A Minibinder and a Bacteroidota DUF695 Domain, Change by Change

The surface to be covered here has two characters. One part is a run of strands and loop carrying tyrosine, leucine and proline beside positively charged lysine and arginine. The other is built from helix and loop, where aromatic rings sit among acidic side chains. A binder has to satisfy both greasy and charged neighbours.

The target is a DUF695 domain-containing protein from Bacteroidota; DUF marks a domain of unknown function. The binder is a minibinder of 86 residues. Everything below is computed, not measured: both the structures and the shifts in binding come from a structure prediction model, which judges the interface of each variant.

Target sequence: MKYSFNIHKYLTPTGLKKERPIIDIDNSSQYGWYFYDEINNLSSDFDYVEEIVEKIEDVLSGKTDFYEGFGFELYMIECDREKAVVKNIFEDDKVEAIIPIQEVYELMRDWRDYLRDFYK
Starting binder sequence: GKEERRELLERILERLKDEELTDEELDEIYDAVYDVLAEYEPEVEGKIDDFWYFWNYDVGKSDNPERKRNNLIIYARFALRLVEEE

This is the structural model for those sequences.
């Protein structure tokens, strides 16, 4: 999985200048049509992203066997020691993708680190 | 009231199962969801900003109706949870 981070500058409806951290994920539709959008919609919830990384690390270290998953209203990304299963909870838990757990861990760890610097 | 907002959002989510909604219909749904979320200011100001941003600067500018529909599903479901927690 290839990705990069960016800051998008924009104006609110009242004319206030704001910045938003954005992650760009190469060929993200291979992980589900909404995978890009799902990950980006986490950007305002740093505490949750931090929890996600901790839960995946617990699985990888053997502290837990399974993480029931993470997401924002459309996908649920369930993790075990080998894989992350991207499920669409609006479409009866349709499996959109199965991703090697290491790739999802690195994505979420790096996103957490970028968000940490942004909110510092 | 609460029951009226719940019924509206449930109808919206049912409408959003239609993969052939027009851009005009999607914009109407955006406005309806936004109006529900606005009832919960200031508690959810950050999520209202997120919804507005994605609709105006990213997803809403897309030629891809499935991305637009998905974004509305996300925020309609979020709004429904707020109504149910009220």
């Amino acid at each position: 999985m290839k990705y990069s981070f960016n800051i998008h500058k924009y104006l609110t409806p009242t004319g206030l200048k704001k910045e938003r951290p954005i992650i760009d994920i190469d060929n993200s539709s291979q992980y589900g049509w909404y995978f890009y959008d799902e990950i980006n919609n986490l950007s305002s919830d740093f505490d949750y992203v931090e929890e996600i990384v901790e839960k995946i690390e617990d699985v990888l270290s053997g502290k837990t066997d399974f993480y029931e998953g993470f997401g924002f209203e459309l996908y649920m990304i369930e993790c075990d020691r080998e894989k992350a299963v991207v499920k669409n909870i609006f479409e009866d838990d349709k499996v959109e993708a199965i991703i090697p757990i290491q790739e999802v861990y690195e994505l979420m760890r790096d996103w957490r680190d970028y968000l940490r610097d942004f909110y510092k | 009231g609460k029951e009226e907002r719940r019924e509206l959002l449930e109808r919206i989510l049912e409408r959003l199962k239609d993969e052939e909604l027009t851009d005009e219909e999607l914009d109407e749904i955006y406005d309806a969801v936004y109006d529900v979320l606005a009832e919960y200011e200031p508690e959810v100001e950050g999520k209202i900003d997120d919804f507005w941003y994605f609709w105006n600067y990213d997803v809403g500018k897309s030629d891809n109706p499935e991305r637009k529909r998905n974004n509305l599903i996300i925020y309609a479901r979020f709004a429904l949870r707020l109504v149910e927690e009220e």

Three of the binder's helices meet the target. Helix 3 lies over the strands, where binder Asp49 and Asp50 face target Lys18 and Arg20, and binder Trp52, Tyr53 and Tyr57 cover the stretch from target His8 to Pro13. Helix 4 runs along target Trp33 to Asn41 and the loop at Phe72 and Glu73. Helix 1 adds a small contact at target Phe90. Each candidate below alters the parent sequence, meaning the best design so far, and is compared with it.

Q: The first candidate carries Tyr53Leu, in the middle of helix 3. Does it gain or lose affinity for the target compared with the parent sequence?

A: It is predicted to lose affinity, so the parent sequence stays. Tyr53 hydrogen-bonds to target His8 and lies against His8, Tyr10, Arg20 and Ile22. Leu53 is not placed with any confidence by the model. A likely reason is that leucine is greasy but has neither the hydroxyl group nor the aromatic ring of tyrosine, so it cannot replace that mix of contacts.

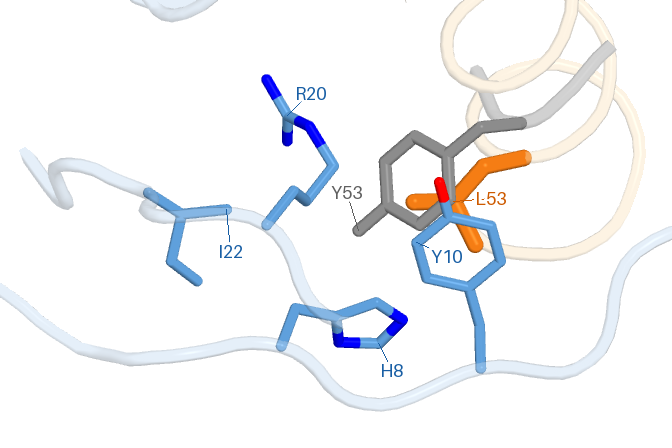
Tyr53Leu, with the old side chain in gray, the new one in orange and target residues His8, Tyr10, Arg20 and Ile22 in blue. Here and below, any dashes link polar atoms that lie close in one sampled model; only those that persist from model to model count as bonds in the text.

Q: Now helix 4, near its far end. Could Phe78Met cost the binder some of its grip on the target?

A: No, the predicted grip stays about as it was, and the parent sequence is kept. Phe78 rests against target Phe72 and Glu73, while Met78 keeps only the Glu73 contact. Binder Lys47 also loses its hydrogen bond to the backbone of target Asn41. Methionine is still a sizeable hydrophobic side chain, which may be why the loss of the ring is tolerated.

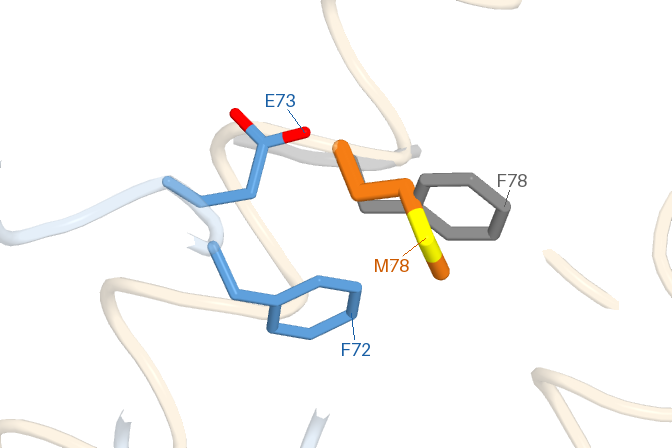
Phe78Met beside target residues Phe72 and Glu73.

Q: One position back on the same helix is Arg77. True or false: compared with the parent sequence, Arg77Glu changes binding to the target very little?

A: False; binding is predicted to deteriorate, and the change is dropped. Arg77 forms a salt bridge with target Glu73, hydrogen-bonds to that residue's backbone, and lies against Glu73 and Ile89. Glu77 has only a marginal contact with Phe90. The probable cause is charge: a negative side chain cannot pair with an acidic one. Contacts made by binder Lys17, Lys47 and Phe78 thin out as well.

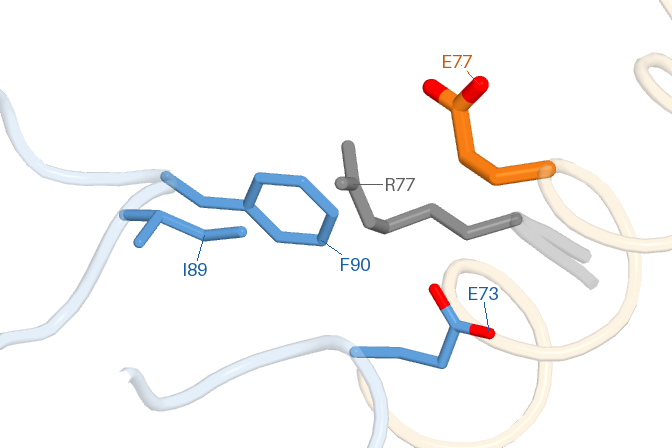
Arg77Glu, shown with target residues Glu73, Ile89 and Phe90.

Q: The next candidate combines Tyr75Arg with Arg77Glu, both on helix 4. Would one anticipate it to bind the target less well than the parent sequence?

A: Yes, the model predicts weaker binding, and the parent sequence remains in place. Tyr75 hydrogen-bonds to target Asn41 and lies against Phe72; Arg77 holds Glu73 as described above. With both replaced, neither new side chain has a position the model is sure of. Arg77Glu is already predicted to be harmful alone, so it plausibly accounts for at least part of the loss. What Tyr75Arg adds cannot be separated here.

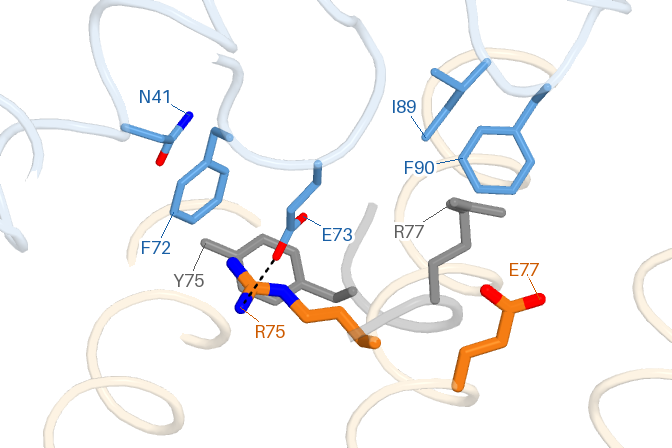
Tyr75Arg and Arg77Glu, with target residues Asn41, Phe72, Glu73, Ile89 and Phe90.

Q: Asn70 also sits on helix 4, next to target Tyr34 and Leu74. If the binder carried Asn70Phe, would its binding to the target get stronger?

A: No, binding is expected to stay about the same, so nothing is carried forward. Asn70 touches Tyr34 and Leu74, and Phe70 touches the same two residues. A large aromatic ring replaces a small polar group, yet the set of neighbours does not change, which fits the flat result.

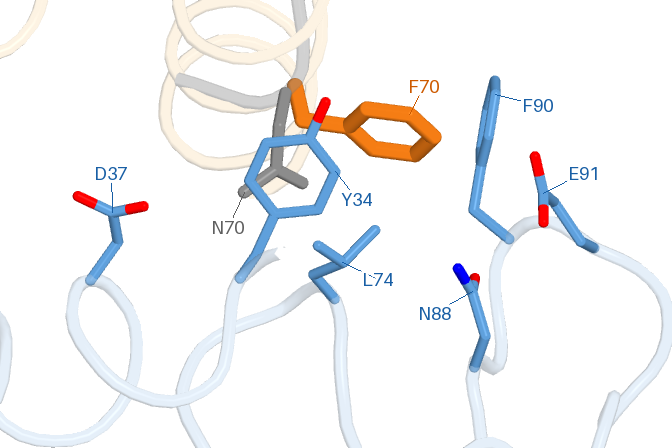
Asn70Phe among target residues Tyr34, Asp37, Leu74, Asn88, Phe90 and Glu91.

Q: Here two tyrosines change at once, Tyr57His on helix 3 and Tyr75Ala on helix 4. Does this candidate gain or lose affinity compared with the parent sequence?

A: It is predicted to lose affinity, and it is set aside. Tyr57 lies against target His8 and Tyr10 and hydrogen-bonds to the backbone of Leu11; His57 only grazes Tyr10 and Leu11. Tyr75 gives up its hydrogen bond to Asn41 and its contact with Phe72, since Ala75 has no lasting contact with the target. Small gains appear elsewhere, with binder Glu66 against Trp33 and Ile74 against Tyr34, but they do not seem to make up the difference. Both replacements are smaller than tyrosine, a plausible cause, though the pair does not reveal which matters more.

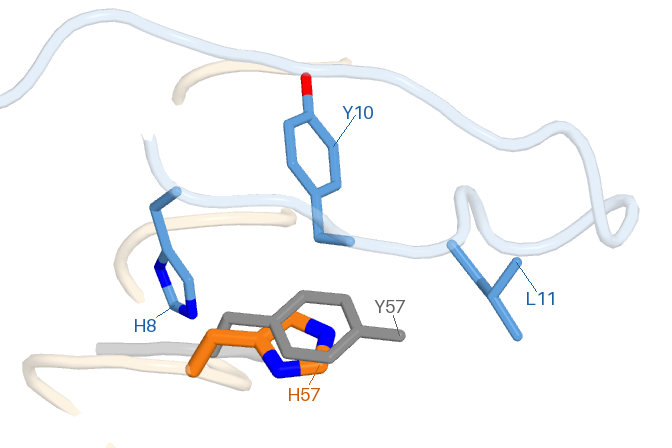
Tyr57His near target residues His8, Tyr10 and Leu11.

Q: Back to position 70, this time with a branched aliphatic side chain. Could Asn70Ile cost the binder some of its grip on the target?

A: No, the grip is predicted to hold at its earlier level, and the parent sequence is unchanged. Ile70 keeps Leu74 and exchanges Tyr34 for Trp33. Around it, binder Arg67 meets Trp33, Asn71 hydrogen-bonds to Tyr34 and Ile74 reaches Tyr34, while Lys17 loses Phe90. The gains and losses may roughly cancel.

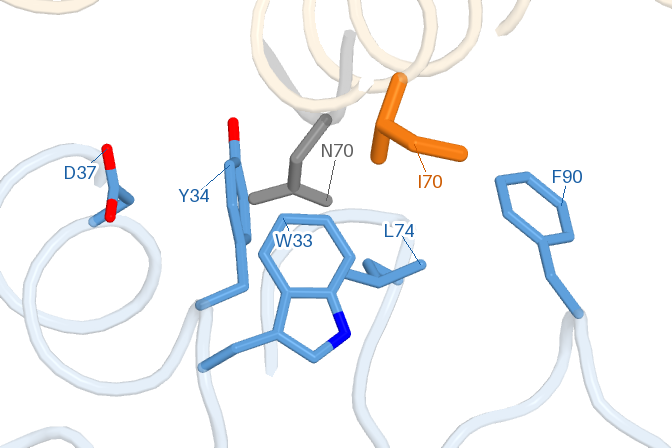
Asn70Ile with target residues Trp33, Tyr34, Asp37, Leu74 and Phe90.

Q: And a longer polar side chain at the same place? True or false: compared with the parent sequence, Asn70Gln changes binding to the target very little?

A: True, according to the prediction, and the parent sequence stays. Gln70 keeps both of asparagine's neighbours, Tyr34 and Leu74, and adds a hydrogen bond to Tyr34. Meanwhile binder Glu19 and Glu66 come close to target Glu91, placing negative charge beside negative charge. That mild repulsion might offset the extra hydrogen bond.

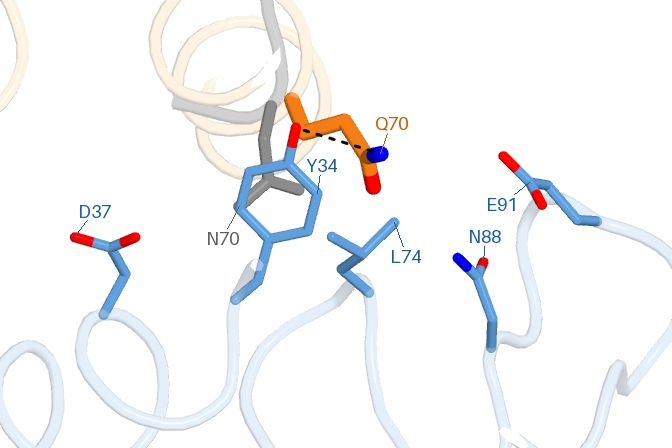
Asn70Gln with target residues Tyr34, Asp37, Leu74, Asn88 and Glu91.

Q: On helix 3, Asp50 faces target Arg20. Would one anticipate the Asp50Glu variant to bind the target less well than the parent sequence?

A: No; the model predicts better binding, and Asp50Glu joins the parent sequence. Asp50 has a salt bridge with Arg20 and a hydrogen bond to Ser44. Glu50 keeps the hydrogen bond and lies against Arg20 and Asn41, although the salt bridge is no longer seen. The same charge on a longer side chain probably allows the wider reach. Binder Leu13 also meets Phe90, and Asp49 gains a hydrogen bond to Tyr10. Against that, Tyr57 loses its hydrogen bond to the backbone of Leu11, and Tyr75 loses Phe72.

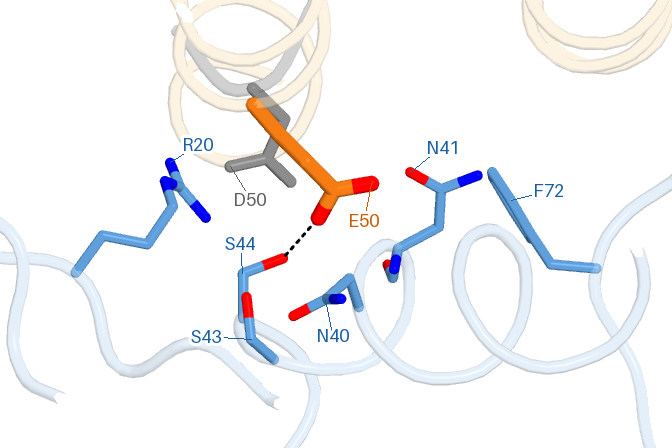
Asp50Glu, drawn with target residues Arg20, Asn40, Asn41, Ser43, Ser44 and Phe72.

Q: Two changes on helix 4 come next, Glu66Arg and Ile74Lys. If the binder carried both, would its binding to the target get stronger?

A: Yes, it is predicted to get stronger, and both changes are kept. Glu66 has no lasting contact with the target, whereas Arg66 forms a salt bridge with Glu96 and lies against Trp33, despite having the like charge of Lys94 nearby. Ile74 rests against Phe72 and Leu74. Lys74 keeps those neighbours, touches target Tyr75, and adds a salt bridge with Glu38 and a hydrogen bond to Asn41. Both changes bring positive charge to acidic residues, a likely benefit, but their shares cannot be told apart.

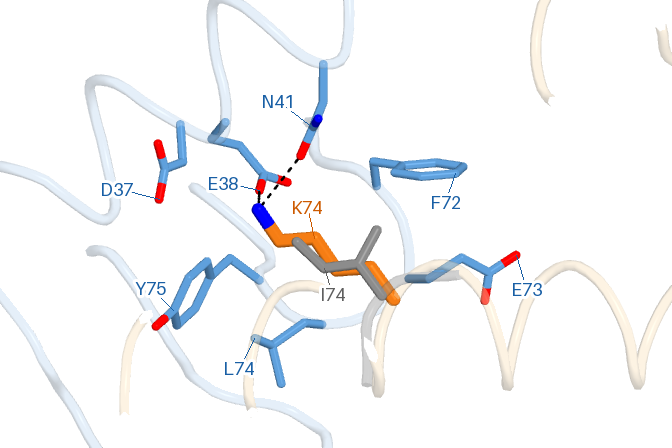
Ile74Lys with target residues Asp37, Glu38, Asn41, Phe72, Glu73, Leu74 and Tyr75.

Q: The next candidate pairs Arg69Tyr with Phe78Lys, again on helix 4. Does it gain or lose affinity compared with the parent sequence?

A: It is predicted to lose a great deal of affinity, and the parent sequence stands. Arg69 only brushes target Glu91, and Tyr69 has no lasting contact. Phe78 covers Phe72 and Glu73, and Lys78 holds neither. Binder Lys47, Asp49 and Glu50 each lose a contact too. Putting a charge where a hydrophobic ring sat may well be the larger problem, but the two changes are never tested apart.

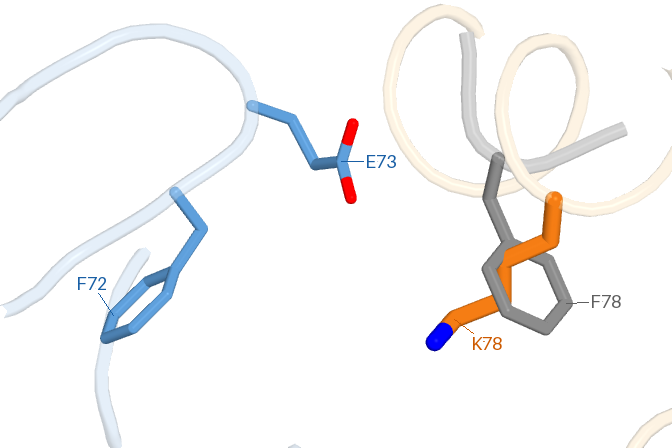
Phe78Lys beside target residues Phe72 and Glu73.

Q: Trp52Tyr on helix 3 now arrives together with Asn71Leu on helix 4. Could this pair cost the binder some of its grip on the target?

A: No, the grip is predicted to tighten, and both changes enter the parent sequence. Trp52 lies against target Tyr10, Leu11, Thr12 and Pro13. Tyr52 still covers Tyr10, Thr12 and Pro13, and hydrogen-bonds to the backbone of Leu11. Tyr57 recovers its own hydrogen bond to that backbone. Leu71, like Asn71, has only a glancing contact with Asn41. Tyrosine's added polar group is a reasonable explanation, though a contribution from Asn71Leu cannot be excluded.

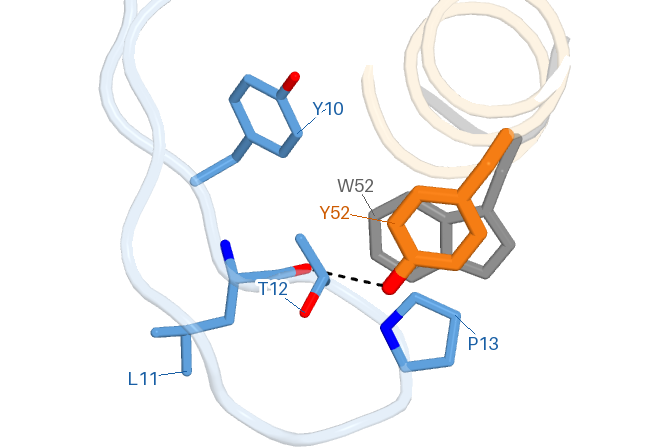
Trp52Tyr against target residues Tyr10, Leu11, Thr12 and Pro13.

Q: This candidate joins Lys74Ile, which restores the original residue, to Arg77Gly. True or false: compared with the parent sequence, it changes binding to the target very little?

A: False; binding is predicted to deteriorate, and neither change is retained. Ile74 keeps Phe72 and Leu74 but loses the salt bridge with Glu38 and the hydrogen bond to Asn41. Gly77 just touches Glu73, where Arg77 has a salt bridge and a hydrogen bond to that residue's backbone. Both changes remove a positive charge that faces an acidic residue, which probably explains the loss without dividing it between them.

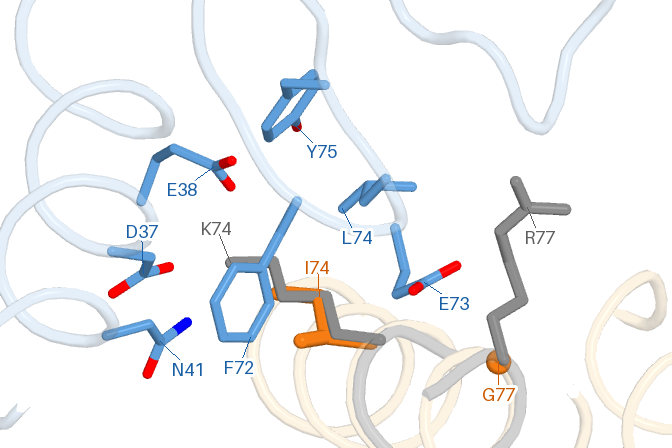
Lys74Ile and Arg77Gly with target residues Asp37, Glu38, Asn41, Phe72, Glu73, Leu74 and Tyr75.

Q: Asp58 ends the busy stretch of helix 3. Would one anticipate the Asp58Glu variant to bind the target less well than the parent sequence?

A: No, comparable binding is predicted, and the parent sequence is left alone. Asp58 has no lasting contact, while Glu58 hydrogen-bonds to target His8. Binder Glu50 also gains a salt bridge with Arg20 and a hydrogen bond to Ser43. On paper this looks like an improvement, and the contacts do not explain why the prediction stays level.

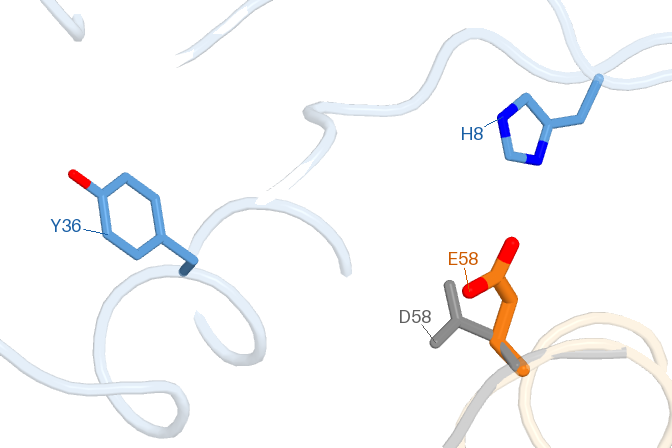
Asp58Glu near target residues His8 and Tyr36.

Q: Position 71 holds leucine at this point. If the binder carried Leu71Phe, would its binding to the target get stronger?

A: No, it is predicted to weaken instead, so the leucine stays. Both Leu71 and Phe71 only skim Asn41, so the direct contacts say little. Elsewhere, Arg66 loses its contact with Trp33, and Asp58 comes near the like charge of target Asp37. These shifts may contribute, but the cause remains unclear.

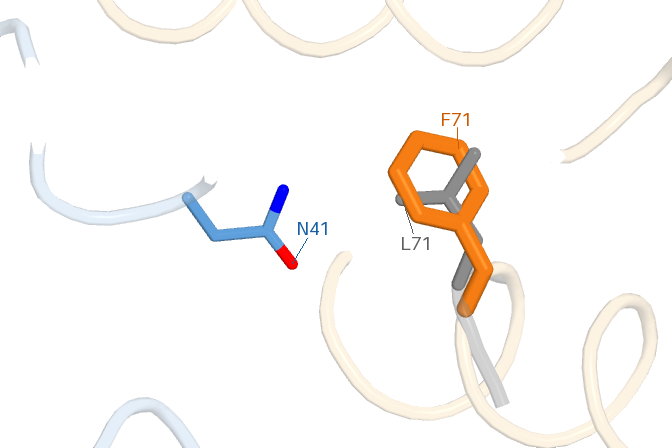
Leu71Phe beside target residue Asn41.

Q: Lys47 on helix 3 reaches the backbone of target Asn41. Does the Lys47Arg variant gain or lose affinity compared with the parent sequence?

A: Neither; affinity is predicted to be conserved, and the lysine remains. Arg47 keeps the hydrogen bond to the Asn41 backbone and the contact with Phe72, and adds a salt bridge with Asp45. The positive charge is the same in both residues, which suits the similar result, even if the added salt bridge brings no visible benefit.

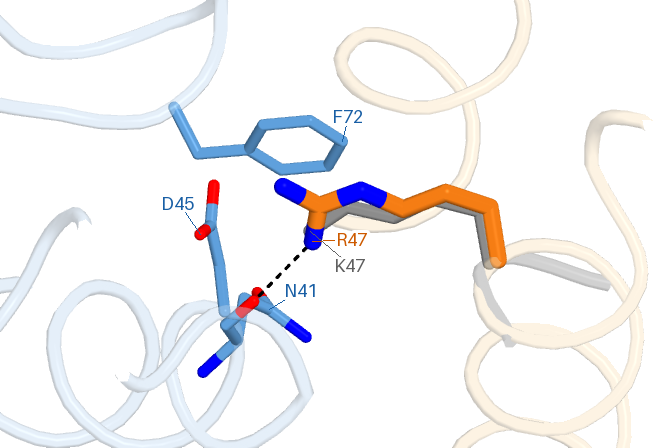
Lys47Arg with target residues Asn41, Asp45 and Phe72.

Q: Asp49Leu on helix 3 comes paired with Tyr75Arg on helix 4. Could this candidate cost the binder some of its grip on the target?

A: Yes, the grip is predicted to loosen greatly, and the parent sequence is retained. Asp49 forms salt bridges with target Lys18 and Arg20 and hydrogen-bonds to Tyr10; Tyr75 hydrogen-bonds to Asn41 and covers Phe72. Neither replacement is confidently placed. Leucine has no charge to offer two basic residues, a likely part of the damage, but the share due to Tyr75Arg stays unknown.

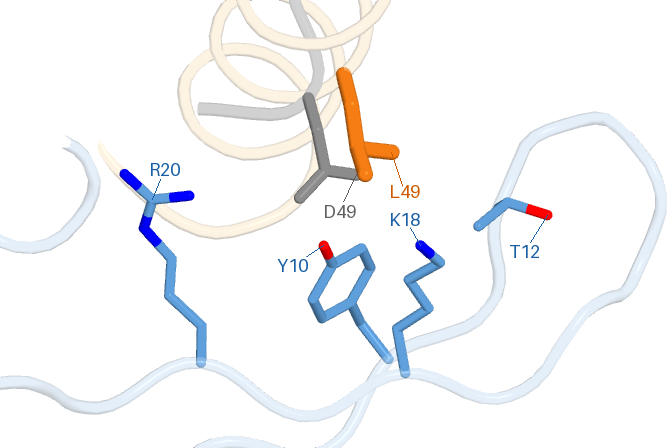
Asp49Leu near target residues Tyr10, Thr12, Lys18 and Arg20.

The trials end here, and the parent sequence is the overall best. It differs from the start by Asp50Glu, Trp52Tyr, Glu66Arg, Asn71Leu and Ile74Lys. It is predicted to bind far better than the starting design, with an interface the model is confident about.

Final binder sequence: GKEERRELLERILERLKDEELTDEELDEIYDAVYDVLAEYEPEVEGKIDEFYYFWNYDVGKSDNPRRKRNLLIKYARFALRLVEEE

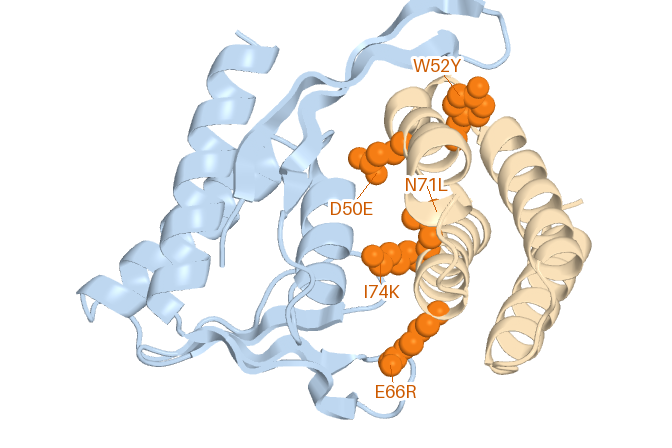
The whole final complex, with the target in pale blue, the binder in pale orange, and the side chains that differ from the start as orange spheres.

So what does this target want from a binder? On the strand side, the predictions favor acidic side chains at 49 and 50, facing target Lys18 and Arg20, with glutamate preferred to aspartate at 50; the evidence at 49 comes from a paired change. They favor tyrosine at 53, where leucine alone is predicted to do harm. Tyrosine also looks good at 52 and 57, though there too the changes came in pairs.

On the helix and loop side, Arg77 is the clearest requirement, because it answers target Glu73; glutamate there is predicted to be harmful by itself. Positive charge at 66 and 74 appears useful near target Glu96 and Glu38, with the credit still shared. Position 78 accepts phenylalanine or methionine, and lysine is probably best avoided, though it was tried only alongside another change. Tyr75 is worth keeping, since every candidate that replaces it is predicted to be weaker, always alongside another change.

Some positions are forgiving. Position 70 takes asparagine, phenylalanine, isoleucine or glutamine with little predicted effect, and 47 takes lysine or arginine. Position 71 favors leucine over phenylalanine, for reasons the contacts leave open. Above all, the predictions warn against placing negative charge beside target Glu73, and against giving up the charged or aromatic side chains that already have a partner.